The target, a 3-keto-disaccharide hydrolase domain-containing protein from Verrucomicrobiaceae: MKWSLLLALIASPLMAEDLPVLAAPDFRLPLDASWKIAQGSYEPKDGVLVCAEKPENKHVAVLWHQVGWNTGVLECEFRLDGSKSFIVGCDGNTPEGLRHVGRFSLSPKQISIAEDSVKPSHILVKQAVDLKSGVWHKLRFEWKGDQISIQLNDQTLQAQHAFLAMPKTRSWIAVGGQTASIRALKISGKP

The starting design, a 65-residue minibinder: MTKEEFKQFMKDNLPEYERKVEEARKAGGEAGARATMSAMSKEFRPKYEEFANSEDGKAIIKANQ

Computed backbone of the complex, before any changes:
């Protein structure tokens, strides 16, 4: 009998390491210097970050967390109150400069994961959803090497691509339209 | 490595990556595909690090600080 098969599975566990907390902003206080609003409006108010495009920008709202990592987790709750997109991604040192490596994109009817480092962007996986506006949704976004794993409420989505393993220099949250809200945001990661 | 060389590396390797992964999927299912993706990710990582440590890569990072 081949008893060694069980030992091989045990010998190579994916260890769940405690990742250092990189950010857990208190949305009762201003965002600290590790954050940059690249586009739009991101206003902390009463424990909630209120996110919206500014029409004059003619661009989705974008908030950068200017801390890099190779393995990272972003957790939050979010609510759509008019916004039709919510996107989490990372930038890295790509052939096109400091640009998108990959992203998780959400609309009320669809979620997807894409690889972005060589244009055109490549959708790796997509899945239908039905996200109600005006209620809080729970997101866990995990990026480990060449894999992105998503838990959105009770649904999951995962993608793998070798270009996703590129080192990440910053993470970002983008919101299309007016308005979305974020609370209980926590980013953990290691270089 | 220059920015142009890194761009060419990525452009050359994307179609080859996709081809090898699809071949592995046909031969060994999704598990075969994932193993190939992981192996090629490890193969590519030194190139990402080489560019990040290059003169061009450092200049891009500094320009964005």

The site on the target combined a loop running from Asn93 to Leu98 with a largely nonpolar patch around Ala162, Phe163 and Met166, bordered by the polar Asp146 and Gln160. The binder's first two helices reached both the loop and the patch, while its third lay along the loop. All structures and binding effects described here are computed estimates that only experiments could confirm. Each mutant was made from, and compared with, the best design so far, called the reference.

## Mutant 1: F6T, G57H, I60L

Compared with the starting design, the binder carrying F6T, G57H and I60L showed a large loss of predicted affinity. All three positions had faced the target's loop: Phe6 against Thr94 and Pro95, Ile60 against Gly97 and Leu98, and the Gly57 backbone hydrogen-bonded to Asn93. No reliable pose emerged. Removing an aromatic ring or adding bulk at a glycine could each have spoiled the fit.

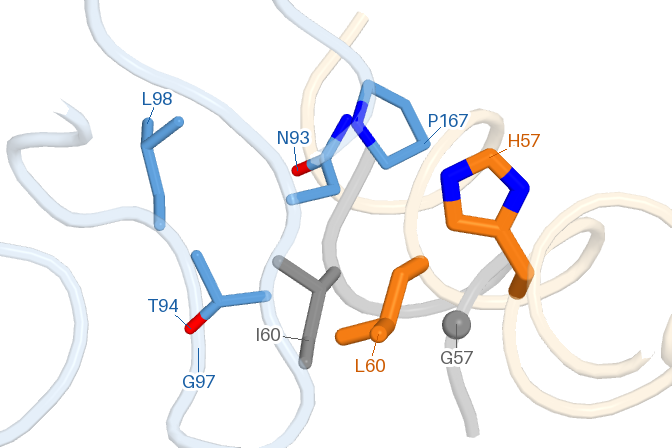
I60L and G57H, with old side chains in gray, new ones in orange, and target Asn93, Thr94, Gly97, Leu98 and Pro167 in blue. The close-ups each come from a single predicted structure, whose polar contacts are dashed; the text follows the consensus of the predictions, so the two can differ.

## Mutant 2: S41A, F51W, I61V

The S41A, F51W and I61V edits seemed to hurt predicted binding. Binder Ala41 still rested on target Asp146 and Ala162, and the larger Trp51 reached beyond target Asn93 to Thr94 and Pro95. However, the shorter Val61 lost target Thr169, and binder Phe6 and Met10 gave up some packing. The tryptophan may have gained its contacts at its neighbours' expense.

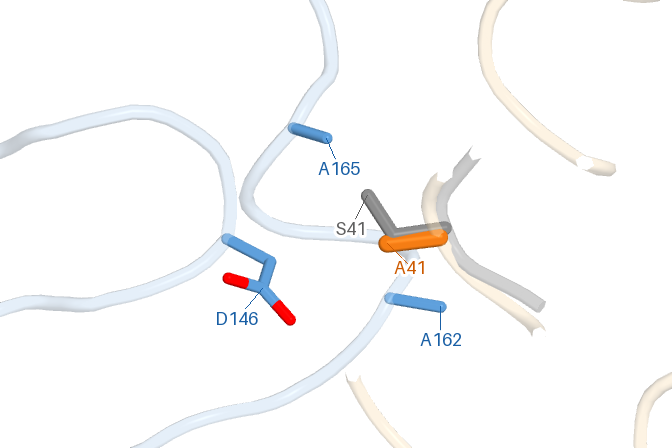
S41A beside target Asp146, Ala162 and Ala165.

## Mutant 3: E43K

The predicted affinity conferred by E43K trailed far behind that of the reference. Glu43, in the binder's second helix, had no stable contact with the target, yet the mutant could not be placed with confidence. The contacts did not explain the cost of this charge reversal.

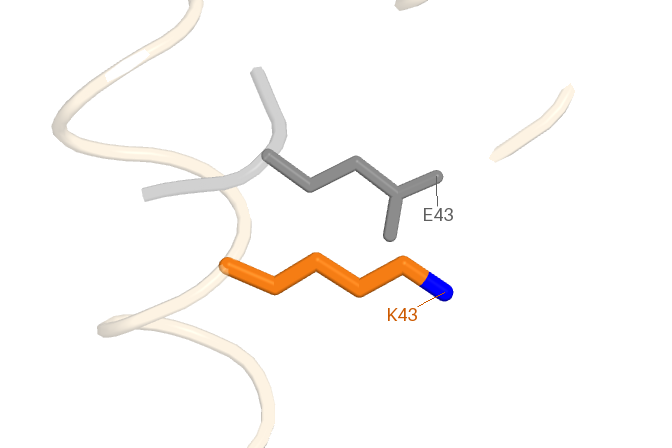
E43K, with no target residue close enough to be drawn.

## Mutant 4: Y17F

Modelled binding strength for Y17F was far lower than for the reference. Tyr17, in the binder's first helix, had lain against target His161 and Ala162 and hydrogen-bonded to the Ala162 backbone. Phenylalanine lacks only the hydroxyl, so the absence of a dependable pose suggested that this bond helped anchor the binder.

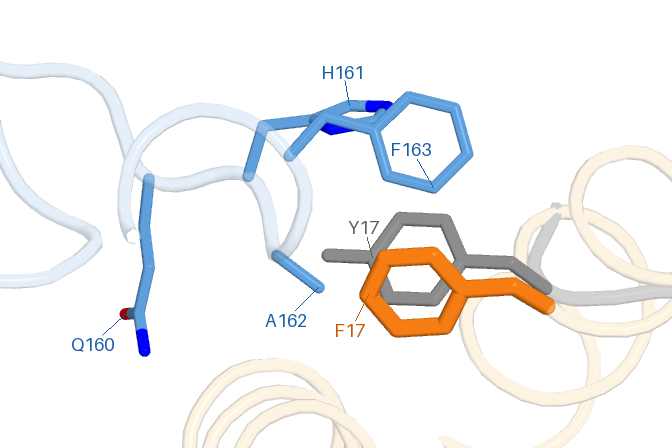
Y17F laid onto the reference pose, near target Gln160, His161, Ala162 and Phe163.

## Mutant 5: F6N, Y48F, G57N

Relative to the reference, the binder carrying F6N, Y48F and G57N lost predicted affinity. Binder Asn6 only grazed target Thr94 and Pro95. Binder Phe48 kept target Phe163 and Met166 but lost Ala165 and the hydrogen bond to Ala162, while binder Asn57 leaned on target Asn93 without the former backbone bond. Any of these losses could have contributed.

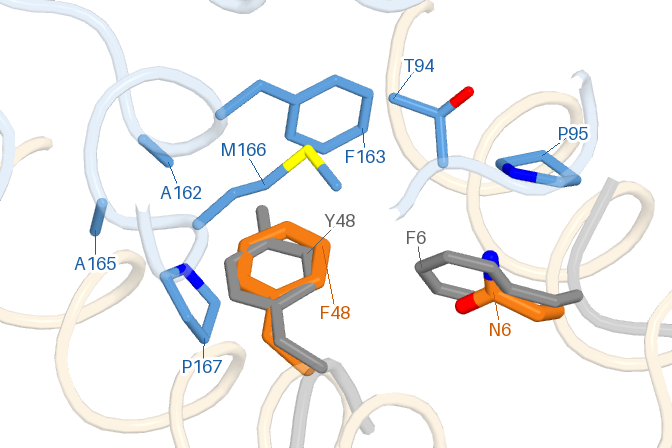
Y48F and F6N with target residues including Thr94, Pro95, Ala162, Phe163 and Met166.

## Mutant 6: M37K, R45L, A59E

The M37K, R45L and A59E edits seemed to help predicted binding. Binder Lys37 lay against target Gln160 as methionine had, plausibly a better match for that polar edge. Binder Leu45, like the arginine, only brushed target Ala165, and position 59 still made no stable contact. Elsewhere, binder Ser41 gained a hydrogen bond to target Asp146, while binder Leu14 and Ile61 lost some packing. No single edit could be credited, and all three entered the new reference.

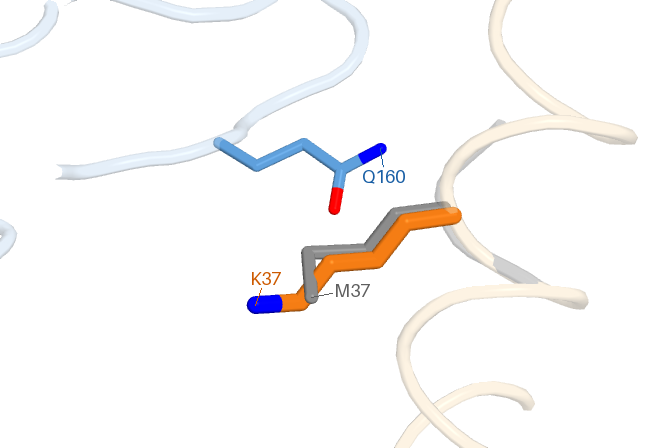
M37K beside target Gln160.

## Mutant 7: L45G

The computed affinity with L45G fell far short of the new reference's. Binder Leu45 had scarcely reached target Ala165, so lost contact hardly accounted for the lack of a reliable pose. Glycine's flexibility disfavors helices, and it may have loosened the binder's second helix.

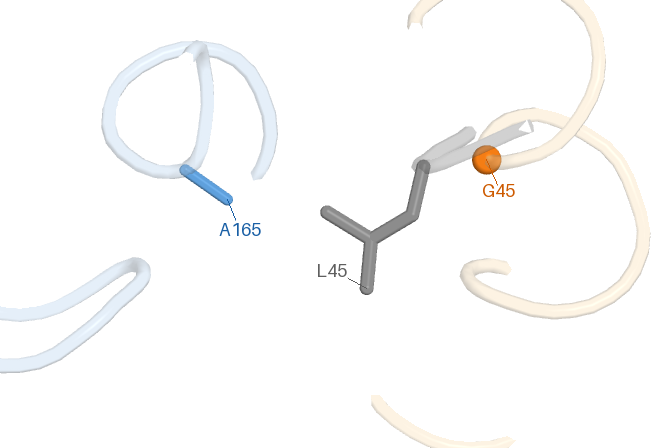
L45G laid onto the reference pose, near target Ala165.

## Mutant 8: F9W

Predicted binding strength for F9W was higher than for the reference. Phe9, in the binder's first helix, had made no lasting contact, whereas tryptophan just reached target Phe163. Binder Tyr48 also picked up packing against that residue. The larger ring may have helped settle the aromatic side chains around the nonpolar patch. This mutant became the reference.

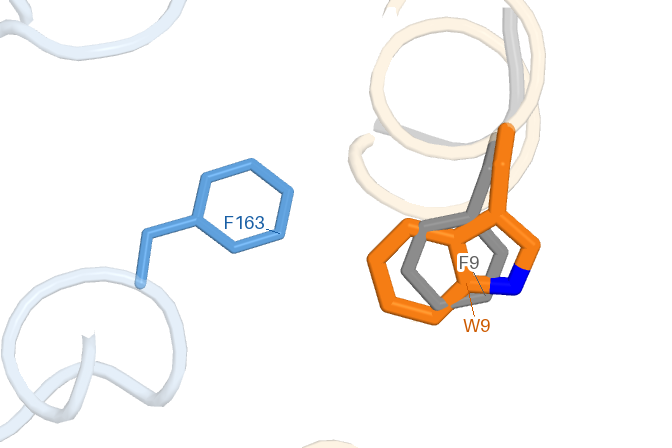
F9W beside target Phe163.

## Mutant 9: A39E

In comparison to the reference, the binder carrying A39E showed a loss of predicted affinity. Neither side chain at this second-helix position engaged the target, so the contacts offered no explanation. Alanine was kept.

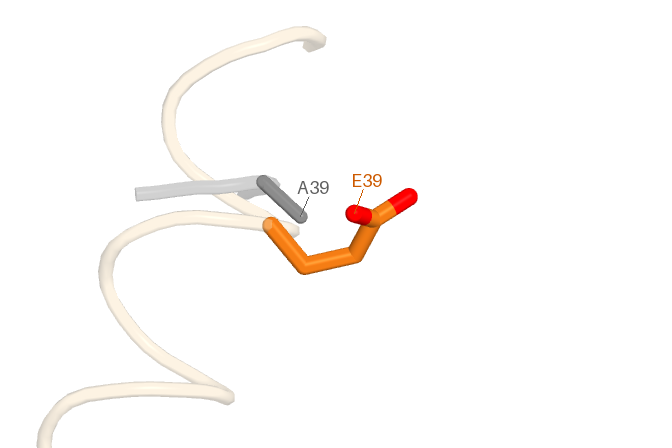
A39E, with no target residue near enough to show.

## Mutant 10: F6Y

The F6Y edit seemed to make little difference to predicted binding. Binder Tyr6 kept target Pro95 but lost Thr94, and binder Met10 shed much of its packing. New hydrogen bonds joined binder Glu18 to target His161 and binder Tyr48 to the target's Asn93 backbone, although Glu18 also approached the like-charged target Glu115. Gains and losses may have cancelled, and Phe6 stayed.

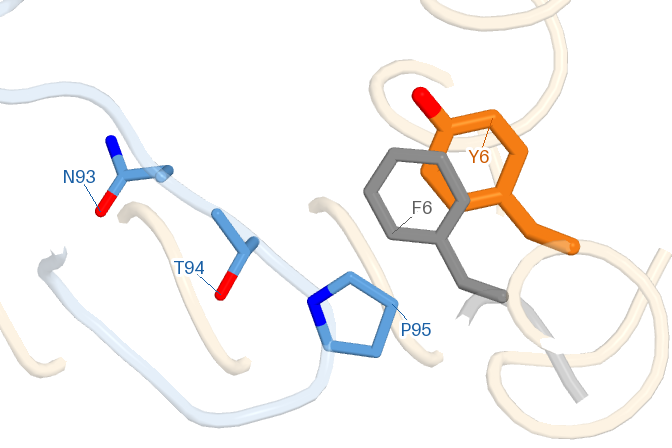
F6Y beside target Asn93, Thr94 and Pro95.

## Mutant 11: S41P, F44W, I61V

The expected affinity conferred by S41P, F44W and I61V lagged far behind the reference's, and the pose became uncertain. Binder Ser41 had hydrogen-bonded to target Asp146, Phe44 had covered target Ala162 and Phe163, and Ile61 had touched target Asn93. Proline inside a helix was a natural suspect, since it cannot donate a backbone hydrogen bond, but its effect was not isolated.

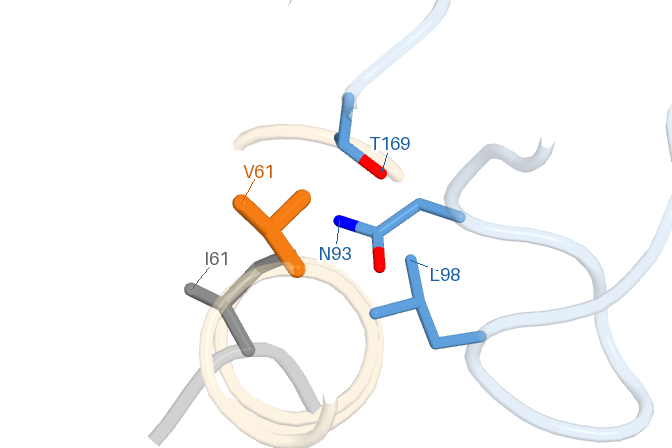
I61V laid onto the reference pose, near target Asn93, Leu98 and Thr169.

## Mutant 12: R34Y

Computed binding strength for R34Y was much lower than for the reference. Arg34, in the binder's second helix, had only skimmed target Gln160, and the mutant gave no trustworthy pose. A flexible, charged side chain may suit this polar edge better than a rigid ring, but so light a contact left the size of the loss unexplained.

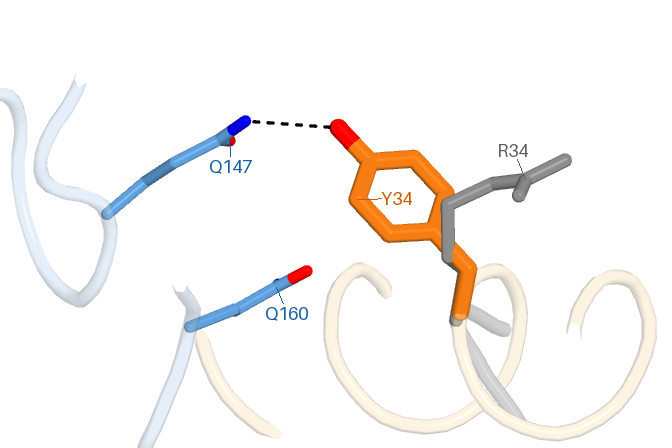
R34Y near target Gln147 and Gln160.

## Mutant 13: K42A

Against the reference, the binder carrying K42A showed essentially no change in predicted affinity. Neither lysine nor alanine at this second-helix position held a contact with the target, and both suit a helix. The edit was not adopted from this mutant.

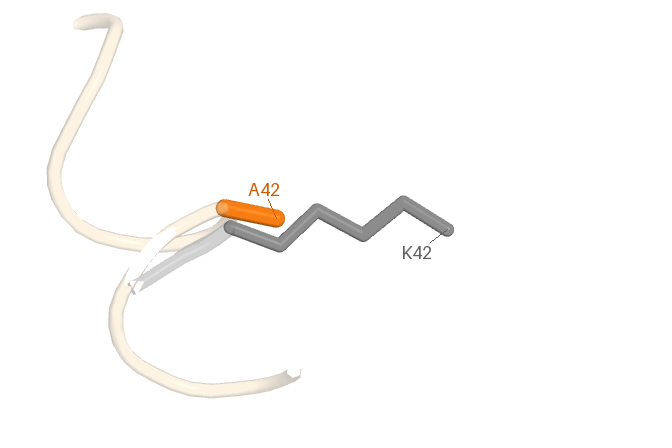
K42A, with no target residue close enough to appear.

## Mutant 14: E18V, K37Y, I61Y

The E18V, K37Y and I61Y edits seemed to hurt predicted binding badly. In the reference, binder Glu18 hydrogen-bonded to target His122, Lys37 bonded to the target's Gln160 backbone, and Ile61 rested on target Asn93. Lost polar contacts or crowding by the new rings could have been responsible, but there was no dependable pose to distinguish them.

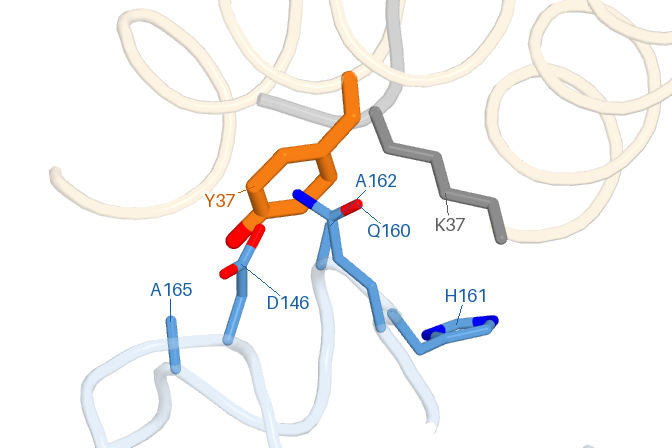
K37Y laid onto the reference pose, near target Asp146, Gln160, His161, Ala162 and Ala165.

## Mutant 15: F51Y

The modelled affinity conferred by F51Y trailed the reference's by a wide margin. The ring still lay on target Asn93, but binder Met10 lost target Val118 and binder Phe44 lost target Phe163. Binder Glu18 gained a hydrogen bond to target His161 while nearing the like-charged Glu115. Accommodating the extra hydroxyl may have shifted the binder on the nonpolar patch.

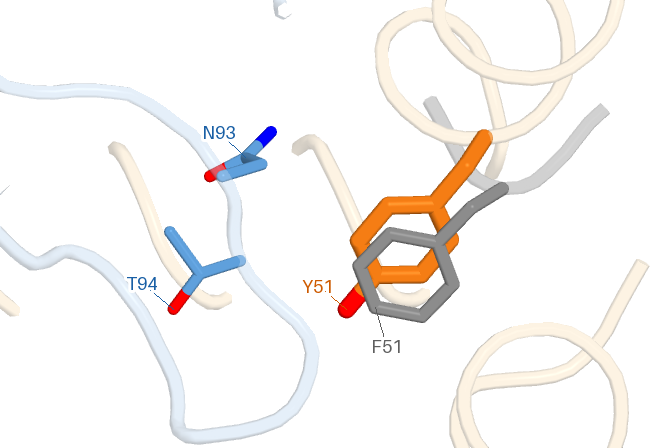
F51Y beside target Asn93 and Thr94.

## Mutant 16: E4K, N13F, K42A

Predicted binding strength with E4K, N13F and K42A was higher than for the reference. Asn13, in the binder's first helix, had no stable contact, but Phe13 settled onto target Ala162 and Phe163. Binder Tyr48 left target Phe163 and Ala165 and moved its hydrogen bond from the backbone of Ala162 to that of Asn93, while binder Phe51 gained target Thr94 and Pro95.

Binder positions 4 and 42 remained out of steady contact, and K42A alone had been neutral. Better coverage of the nonpolar patch by Phe13 was therefore a plausible cause, though it was not separated from E4K. All three edits were carried forward.

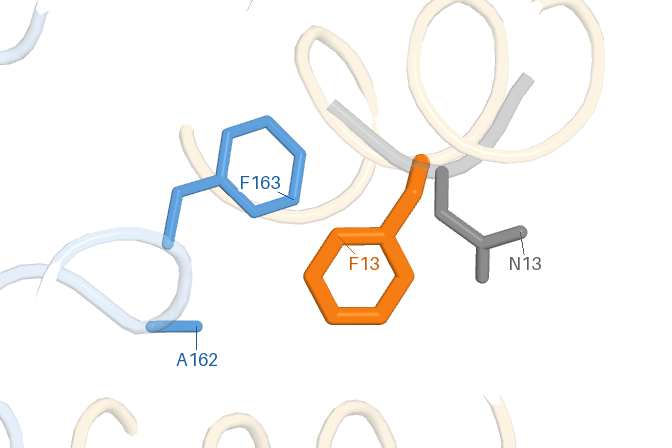
N13F beside target Ala162 and Phe163.

## Mutant 17: S41W

Compared with this reference, the binder carrying S41W lost predicted affinity. Tryptophan spread over target Gly145, Asp146 and Ala165 but gave up serine's hydrogen bond to Asp146 and its contact with Ala162. Binder Phe13 also lost target Ala162, and binder Ser38 lost its hydrogen bond to target Gln160. The ring was probably too bulky for this close approach, and serine stayed.

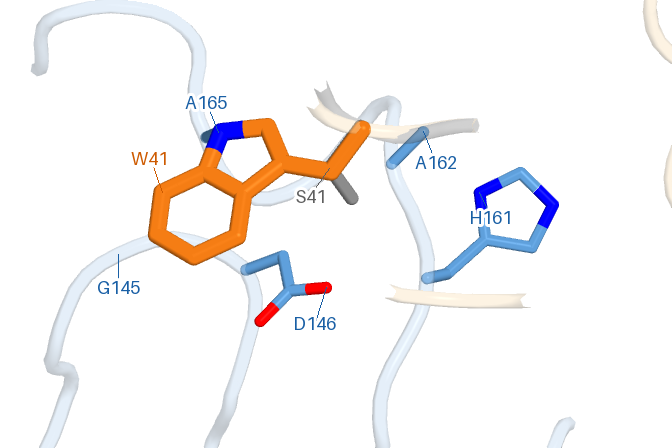
S41W among target Gly145, Asp146, His161, Ala162 and Ala165.

## What the predictions favor

The best design was mutant 16, which carried E4K, F9W, N13F, M37K, K42A, R45L and A59E. Its interface was modelled with confidence, and its predicted binding was far better than the starting design's.

Its sequence: MTKKEFKQWMKDFLPEYERKVEEARKAGGEAGARATKSAMSAEFLPKYEEFANSEDGKEIIKANQ

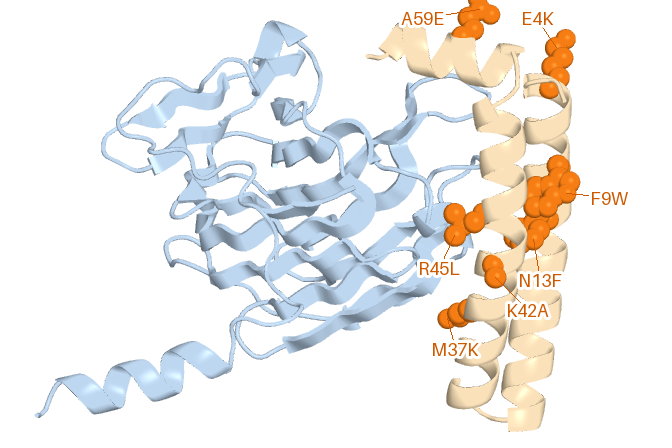
The whole final complex, with the target in pale blue, the binder in pale orange and side chains that differ from the start as orange spheres.

The predictions favor a binder that covers the target's Ala162, Phe163 and Met166 patch with nonpolar side chains, here Met10, Phe13, Leu14 and Phe44, with Trp9 at the margin. Along the target's Asn93 to Leu98 loop, the best design used binder Phe6, Phe51, Ile60 and Ile61 for packing, and Lys7 for a salt bridge to target Glu96.

Around that packing, they favor well-placed hydroxyls. The clearest case was binder Tyr17, bonded to the target's Ala162 backbone. Binder Tyr48 reached the target's Asn93 backbone, and the small Ser38 and Ser41 met target Gln160 and Asp146.

On the binder, the predictions argue against removing the Tyr17 hydroxyl, adding one at position 51, or placing a bulky ring at 41 or glycine at 45. They also disfavor R34Y, A39E and E43K, so even positions with little or no target contact should not be assumed free to change.